# Designing a nanobody against UPF0235 protein Helmi_20270

The target is the bacterial UPF0235 protein Helmi_20270: MGWIQEQPGGSIRFRIRVQPRASKNEVCGLLDDALKVRLTAPPVDGEANAACLQFIAKTLGLSRSQVRLVAGETSRLKTLEVEGVSAEDLRKRFDI

The starting nanobody, numbered sequentially rather than by an antibody scheme: EVQLLESGGGEVQPGGSLRLSCAASGFTFSDYYMSWYRQAPGKQREWVSTISTRGSTAYAESVKGRFTISRDNAKNTLYLQMSSLRAEDTAVYYCAREPEGPDMYNPDDDPDVWGQGTLVTVKP

Here is the predicted structure of the unmutated complex.
């Protein structure tokens, strides 16, 4: 409940904490208010954002257009918004 | 002043178990997220697991289901319970203080305090 914000219209916002330069892309678990995500991409200076959104879309079984970055363009702590997935299914797909 | 001291490493057979400990001193342990990292010979140091100030946990995929991170704030001690150990778990394991917590937040910084490490060797 607390880490997910359901929006008017049914979309969901949540925060992730990105660890860059990892050996592979993976969802690591929920740390309090943010989902820890490891990405092979370099640090969060722009190029990592595209890799992040693509990975989240793939993990949730969504198209890229259903996932957008709301905040944190230059930060490892990012707010994402996703459409077309329930909170229950989202937790299942992130294995949390 | 600020110190992290790991212990509990050693040699084990495949499938064995070890419990690592990390004694913290010189800071308010309960205010910080704490992590384990490891470094195998010839490889980069890699993240293993993190525990938050409220006890939530996250794990690298390679150790999920086999390792359990925990903390005892009354004893200023971080733990890593390792089970079902494999040859690829052979590494020096490091305790690390993350620059994250309720009132401390810098998402761009790596851990700011490291222990000296404790060696774990999984024999064939």
């Amino acid at each position: 409940m607390g880490w997910i914000q359901e929006q008017p219209g049914g979309s969901i916002r949540f925060r992730i904490r990105v660890q860059p330069r990892a050996s592979k892309n993976e969802v690591c678990g929920l740390l309090d208010d943010a989902l820890k995500v490891r990405l092979t991409a370099p640090p969060v200076d722009g190029e990592a954002n595209a890799a992040c959104l693509q990975f989240i879309a793939k993990t949730l079984g969504l198209s890229r257009s259903q996932v957008r970055l709301v905040a944190g363009e230059t930060s490892r702590l990012k707010t994402l918004e996703v459409e077309g997935v329930s909170a229950e299914d989202l937790r299942k797909r992130f294995d949390i | 002043e600020v110190q992290l001291l790991e212990s509990g490493g050693g040699e084990v057979q495949p499938g064995g178990s070890l419990r690592l400990s990390c004694a913290a001193s010189g800071f308010t342990f309960s205010d910080y997220y704490m992590s384990w990292y490891r470094q195998a010979p010839g490889k980069q140091r890699e993240w293993v697991s993190t525990i938050s100030t409220r006890g939530s946990t996250a794990y690298a995929e390679s150790v999920k289901g086999r390792f359990t991170i925990s903390r005892d704030n009354a004893k200023n001690t971080l733990y890593l319970q390792m089970s079902s150990l494999r040859a690829e778990d052979t590494a020096v394991y490091y305790c690390a203080r993350e620059p994250e917590g309720p009132d401390m937040y810098n998402p761009d910084d790596d851990p700011d305090v490291w222990g000296q490490g404790t060696l774990v060797t999984v024999k064939p």

All structures and outcomes here are computed predictions, not laboratory measurements.

1. Would the A58Y mutant be preferred over the starting nanobody for engaging the target? Prediction: No, the starting nanobody binds far better. Binder A58, in CDR2, rests against target C28, G29 and L31. With tyrosine there, the nanobody has no reliable placement on the target. A spot that accommodates a methyl group probably lacks room for an aromatic ring. The starting sequence remains the working design.

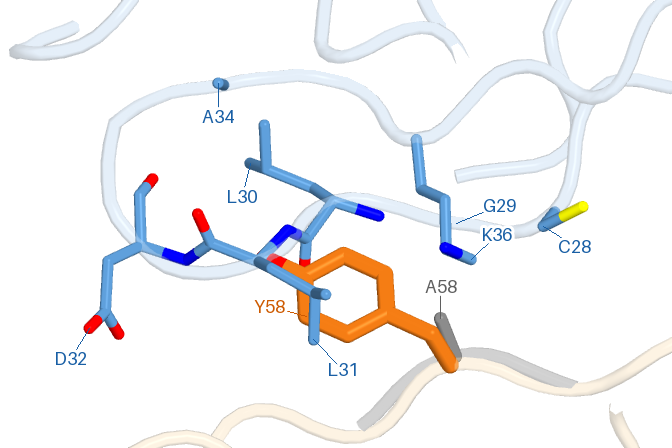
A58Y laid onto the earlier pose near target C28, G29 and L31, with the old side chain gray, the new one orange and target residues blue. Here and below, any dashes link polar atoms that lie close in one sampled model; the text goes by what most predictions agree on, which may be fewer bonds.

2. If we introduce P102D+M104Y, does binding go down? Prediction: No, it goes up. Neither original CDR3 residue holds a steady contact. In a shifted pose, binder D102 forms a salt bridge with target R17, lies against L77 and makes backbone hydrogen bonds with S75 and R76. Binder Y104 meets target P43, S75 and R76. An acid plausibly suits this arginine-rich patch, though the replacements arrive together and share the credit. Both enter the working design.

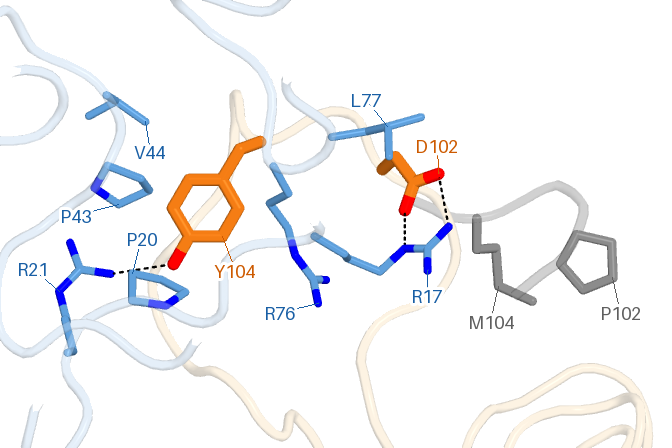
P102D+M104Y near target R17, P43, R76 and L77, with the old binder laid onto the new pose.

3. Does A58Y+D110I improve binding to the target? Prediction: No, it makes binding much worse. Binder A58 sits against target G29 and L31, while binder D110 has a backbone hydrogen bond to target Q19 and a salt bridge with R76. The mutant finds no convincing pose. Isoleucine cannot keep that salt bridge, but A58Y is already damaging alone and may be explanation enough.

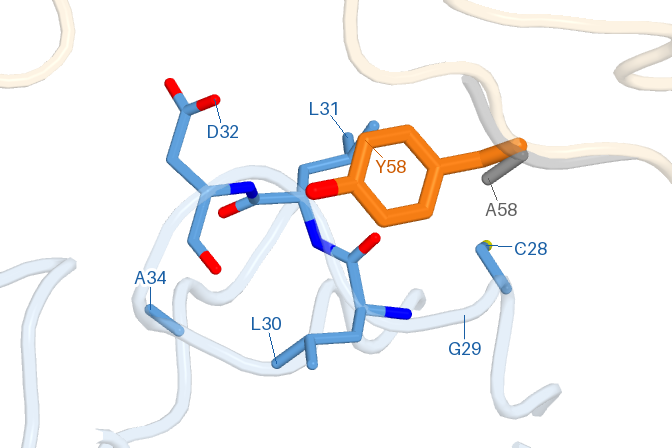
A58Y laid onto the earlier pose beside target G29, L30 and L31.

4. Would the D102Q mutant be preferred over the working design? Prediction: No, the working design binds far better. Binder D102 engages target R17, S75, R76 and L77, and with glutamine the whole pose becomes uncertain. Glutamine can still form hydrogen bonds, but it is longer and uncharged. This single replacement suggests that aspartate's charge, its short reach or both matter here.

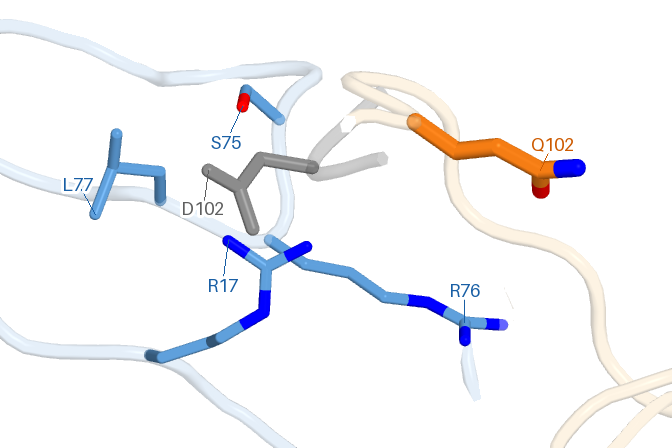
D102Q with target R17, S75, R76 and L77.

5. If we introduce R54E+Y59F+E98V, does binding go down? Prediction: Yes, it drops sharply. In the working design, R54 leans on target D32, Y59 grazes target C28, and E98 pairs with target K36. The mutant cannot be placed with confidence. Putting an acid beside target D32 and removing the partner of target K36 both look unfavorable, but their effects cannot be separated.

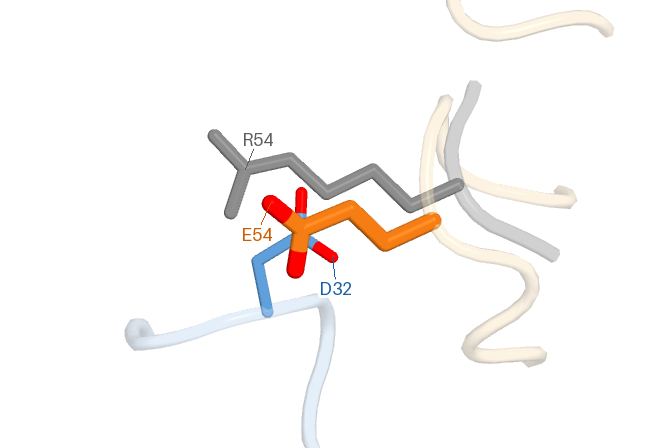
R54E beside target D32.

6. Does D110G improve binding to the target? Prediction: Yes. Binder position 110 gives up its salt bridge with target R76 and its hydrogen bond to Q19, which the glycine only brushes. Meanwhile, binder G101 gains a backbone hydrogen bond to target R76. Glycine may let this version of CDR3 settle differently, although the contacts alone do not explain a net gain. D110G is carried forward.

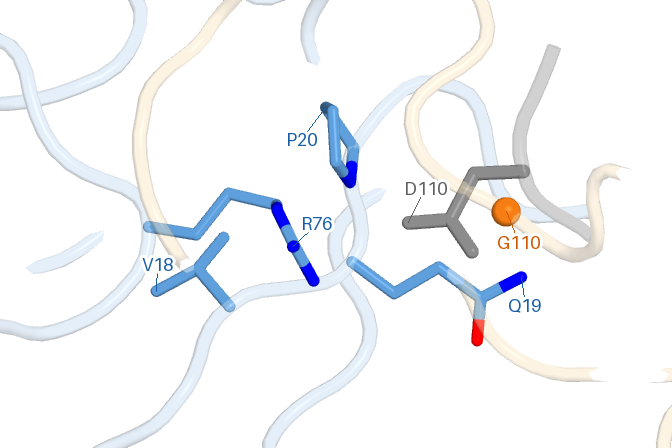
D110G with target V18, Q19, P20 and R76.

7. Would T50P+N106F+D108E be preferred over the working design? Prediction: No, the working design binds much better. Binder T50 touches target L31, binder N106 skims target P43, and binder D108 forms a salt bridge with target R21. No dependable pose emerges after the replacements. Proline removes a backbone hydrogen bond donor and could distort the strand leading into CDR2, though the other changes may also contribute.

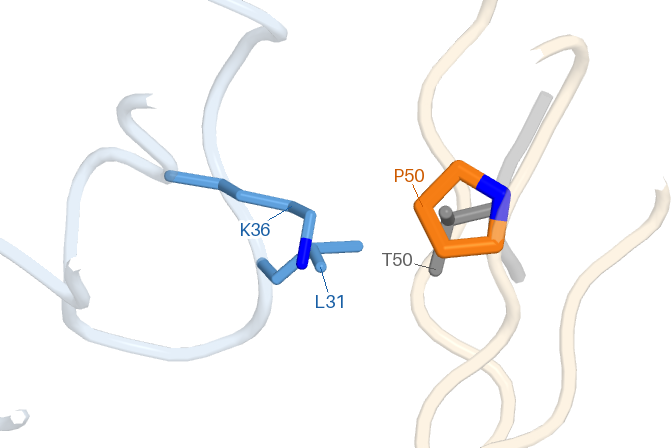
T50P near target L31 and K36.

8. If we introduce T50L+T57L+D102W, does binding go down? Prediction: Yes, it drops a long way. Binder T50 rests on target L31, binder T57 lightly touches target L30 and L31, and binder D102 pairs with target R17. The mutant's position on the target is unresolved. Losing the aspartate is a likely cause, given D102Q, and the larger leucines may add crowding.

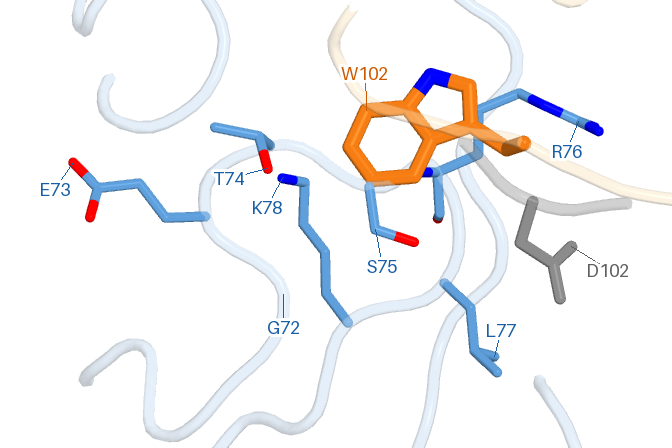
D102W laid onto the earlier pose near target S75, R76 and L77.

9. Does Y104M+N106D+P107Y improve binding to the target? Prediction: Yes. Restored to methionine, binder residue 104 keeps target S75 and R76 and exchanges P20 and T74 for V18, P43 and K78. Binder D106 has no steady partner, and Y107 makes only glancing contact, much like the proline before it. Flexible methionine may fit this surface better than a rigid ring, but it is not tested alone. All three replacements join the working design.

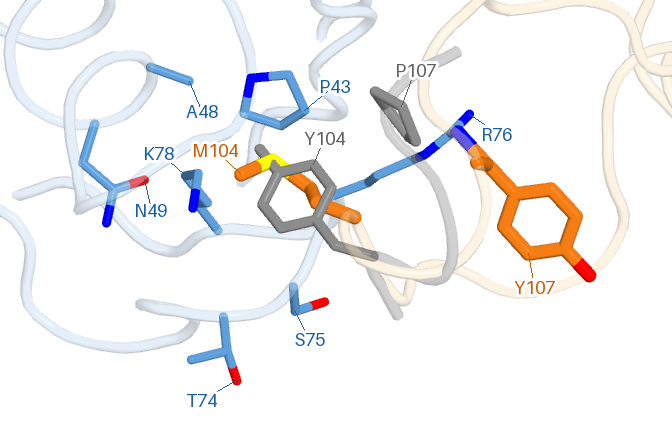
Y104M+P107Y with target P43, S75, R76 and K78.

10. Would R54K+Y105R+G110S be preferred for engaging the target? Prediction: No, the working design binds better. Binder K54 still touches target D32 but loses the arginine's salt bridge. Binder R105 trades the tyrosine's contact with target T74 for a salt bridge with D45, and binder S110 gains a backbone hydrogen bond to target Q19. These gains apparently fall short, perhaps because lysine pairs less well here or serine restricts the loop.

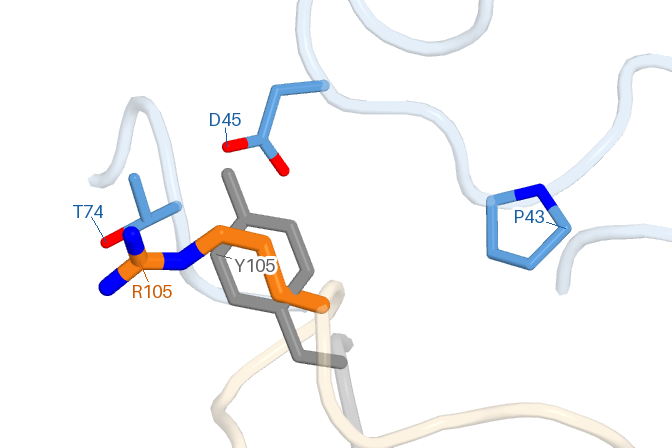
Y105R with target P43, D45 and T74.

11. If we introduce Y33F+D109K, does binding go down? Prediction: Yes, it drops. Without its hydroxyl, binder residue 33 in CDR1 loses a hydrogen bond to target D32, although it keeps L31 and reaches R17. Binder D109 pairs with target R21, whereas K109 finds no lasting contact. Reversing a charge near an arginine is a plausible cost, but either replacement could be responsible.

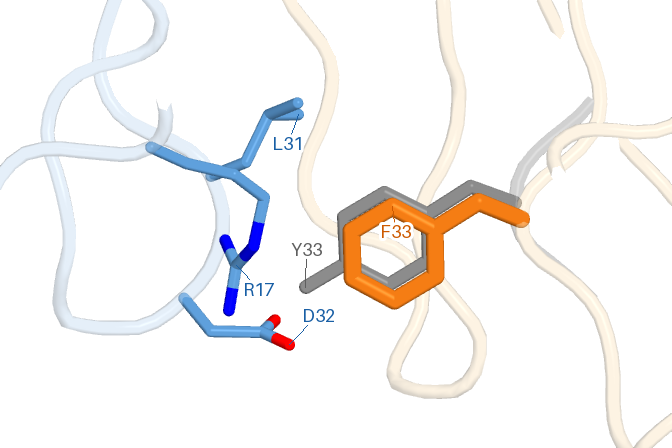
Y33F with target R17, L31 and D32.

12. Does P99D+Y105H improve binding to the target? Prediction: No, it makes binding worse. Binder D99 turns a faint contact with target R76 into a salt bridge, but binder H105 loses the tyrosine's hold on target T74. Elsewhere, binder R54 loses its salt bridge with target D32, and binder D102 leaves target L77. Removing the proline may reshape CDR3 at a cost that the new charge pair cannot cover.

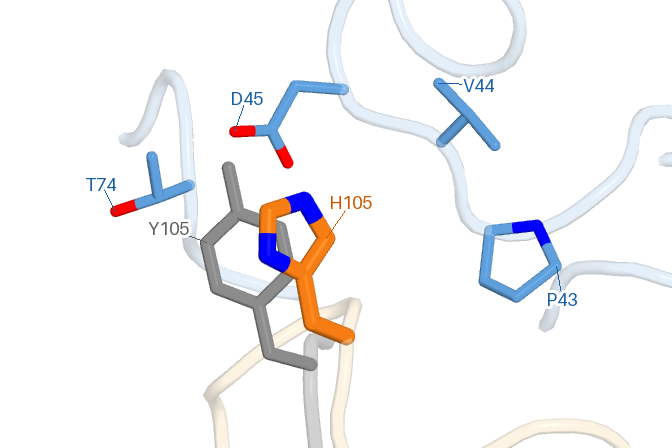
Y105H with target P43, V44, D45 and T74.

13. Would T50W+R54I+M104W be preferred over the working design? Prediction: No, the working design binds far better. Binder T50 lies on target L31, binder R54 pairs with target D32, and binder M104 nestles among target V18, P43, S75, R76 and K78. The mutant yields no trustworthy pose. The tryptophans may be too bulky, and isoleucine cannot form a salt bridge, so there are several possible causes.

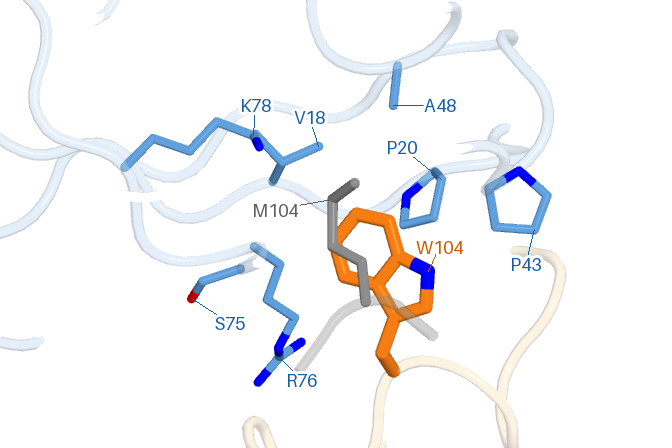
M104W among target V18, P43, S75, R76 and K78.

14. If we introduce G110D, does binding go down? Prediction: No, it holds about steady. Binder D110 recovers its hydrogen bond to target Q19 and its salt bridge with R76, and binder E98 pairs with target K36. However, binder W47 and A58 lose contact with target E26 and C28, respectively. Glycine's advantage in mutant 6 thus seems to depend on the surrounding loop, which has since changed. The working design keeps G110.

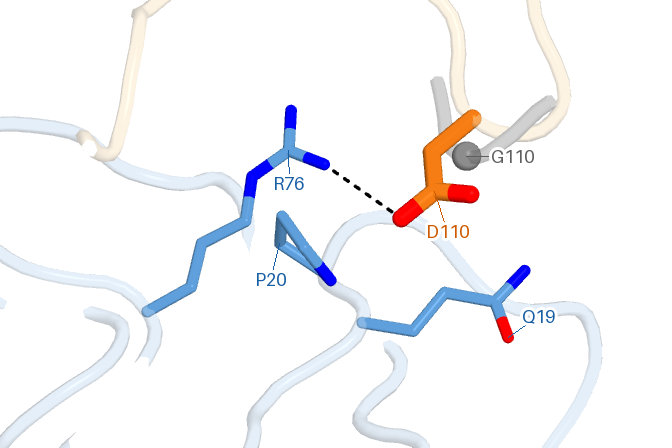
G110D with target Q19, P20 and R76.

15. Does S52N+S56I+Y107P improve binding to the target? Prediction: No, it makes binding far worse. Binder S52 and S56 both form hydrogen bonds with target D32, while binder Y107 only grazes target P20 and R76. No well-defined complex results for the mutant. Isoleucine has no hydroxyl and asparagine needs more room than serine, so disruption around target D32 is a reasonable, if unproven, explanation.

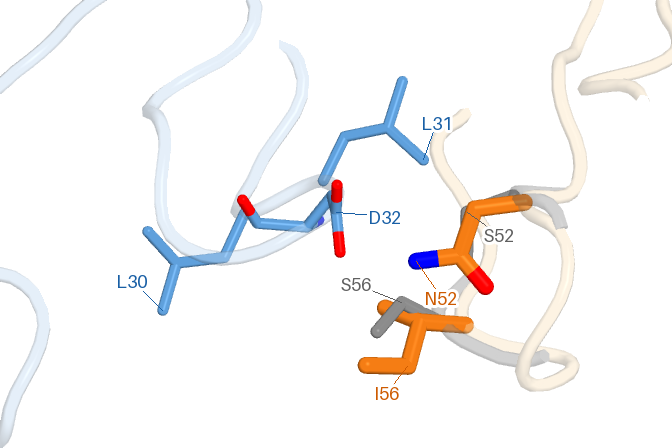
S52N+S56I with target L30, L31 and D32.

16. Would Y33M+Y105S+P111M be preferred over the working design? Prediction: Yes, it binds better. Binder M33 keeps target L31 and adds R17, giving up the hydrogen bond to D32. Binder S105 leaves target T74, and binder M111 settles against target Q19, which the proline hardly reaches. Binder R45, S56 and E98 also gain polar contacts with target S23, L30 and K36, respectively. The adaptable methionines may help the whole interface seat, though no replacement is isolated. All three are kept.

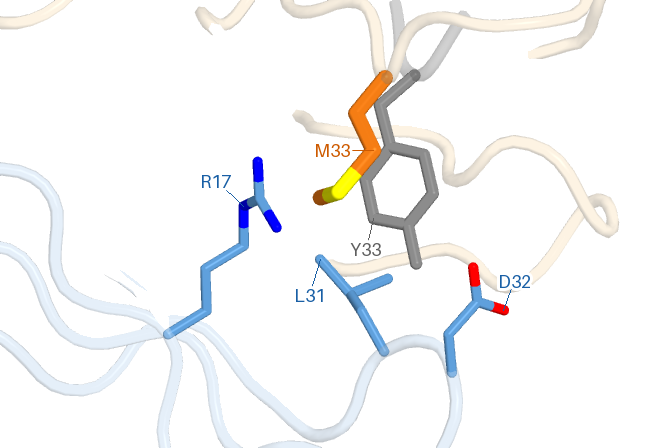
Y33M with target R17, L31 and D32.

Mutant 16 is the best design overall, with a confidently modelled interface and far better predicted binding than the start. It carries Y33M+P102D+Y105S+N106D+P107Y+D110G+P111M, with position 104 back at its original methionine.

Its sequence: EVQLLESGGGEVQPGGSLRLSCAASGFTFSDYMMSWYRQAPGKQREWVSTISTRGSTAYAESVKGRFTISRDNAKNTLYLQMSSLRAEDTAVYYCAREPEGDDMSDYDDGMDVWGQGTLVTVKP

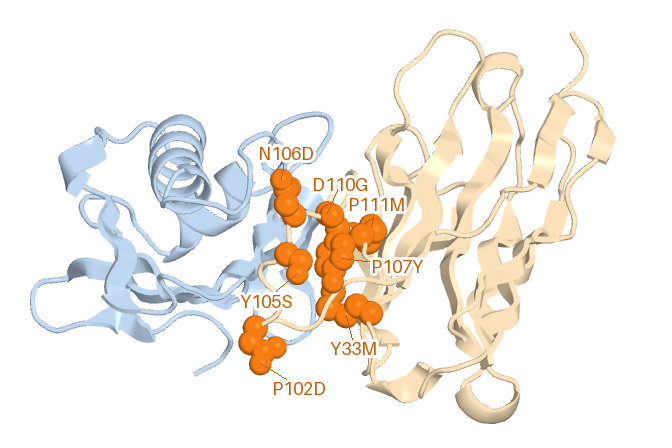
The whole final complex, with the target pale blue, the binder pale orange and side chains that differ from the start as orange spheres.

What does this target want from a binder? Around target L31 and D32, the predictions favor compact CDR2 side chains: T50 and A58 for close packing, and S52 and S56 for hydrogen bonds. They also favor arginine at binder position 54, beside acidic target D32 and D33. Binder M33 adds nonpolar contact with target R17 and L31, and framework W47 covers target C28 and R38.

Along the target's basic surface, the predictions favor an acidic CDR3. In the final model, binder E98 pairs with target R17 and K36, binder D106 with target R21, and binder D109 with target R38. The loop's backbone bonds to target S75 and R76, while flexible binder M104 and M111 lie against target P43 and Q19, respectively. Aspartate is strongly preferred to glutamine at binder position 102, although it has no steady contact in the final model and may partly act through loop shape. Binder position 110 accepts glycine or aspartate.

The clearest replacements to avoid are A58Y and D102Q, each predicted to be very costly alone. With less certainty, since they come in combinations, the predictions also disfavor proline or bulk at binder position 50, larger residues at 52 and 56, tryptophan at 104, and the loss of R54, E98 or D109. A new salt bridge is no guarantee of better predicted binding, so weigh it against what the rest of the interface gives up.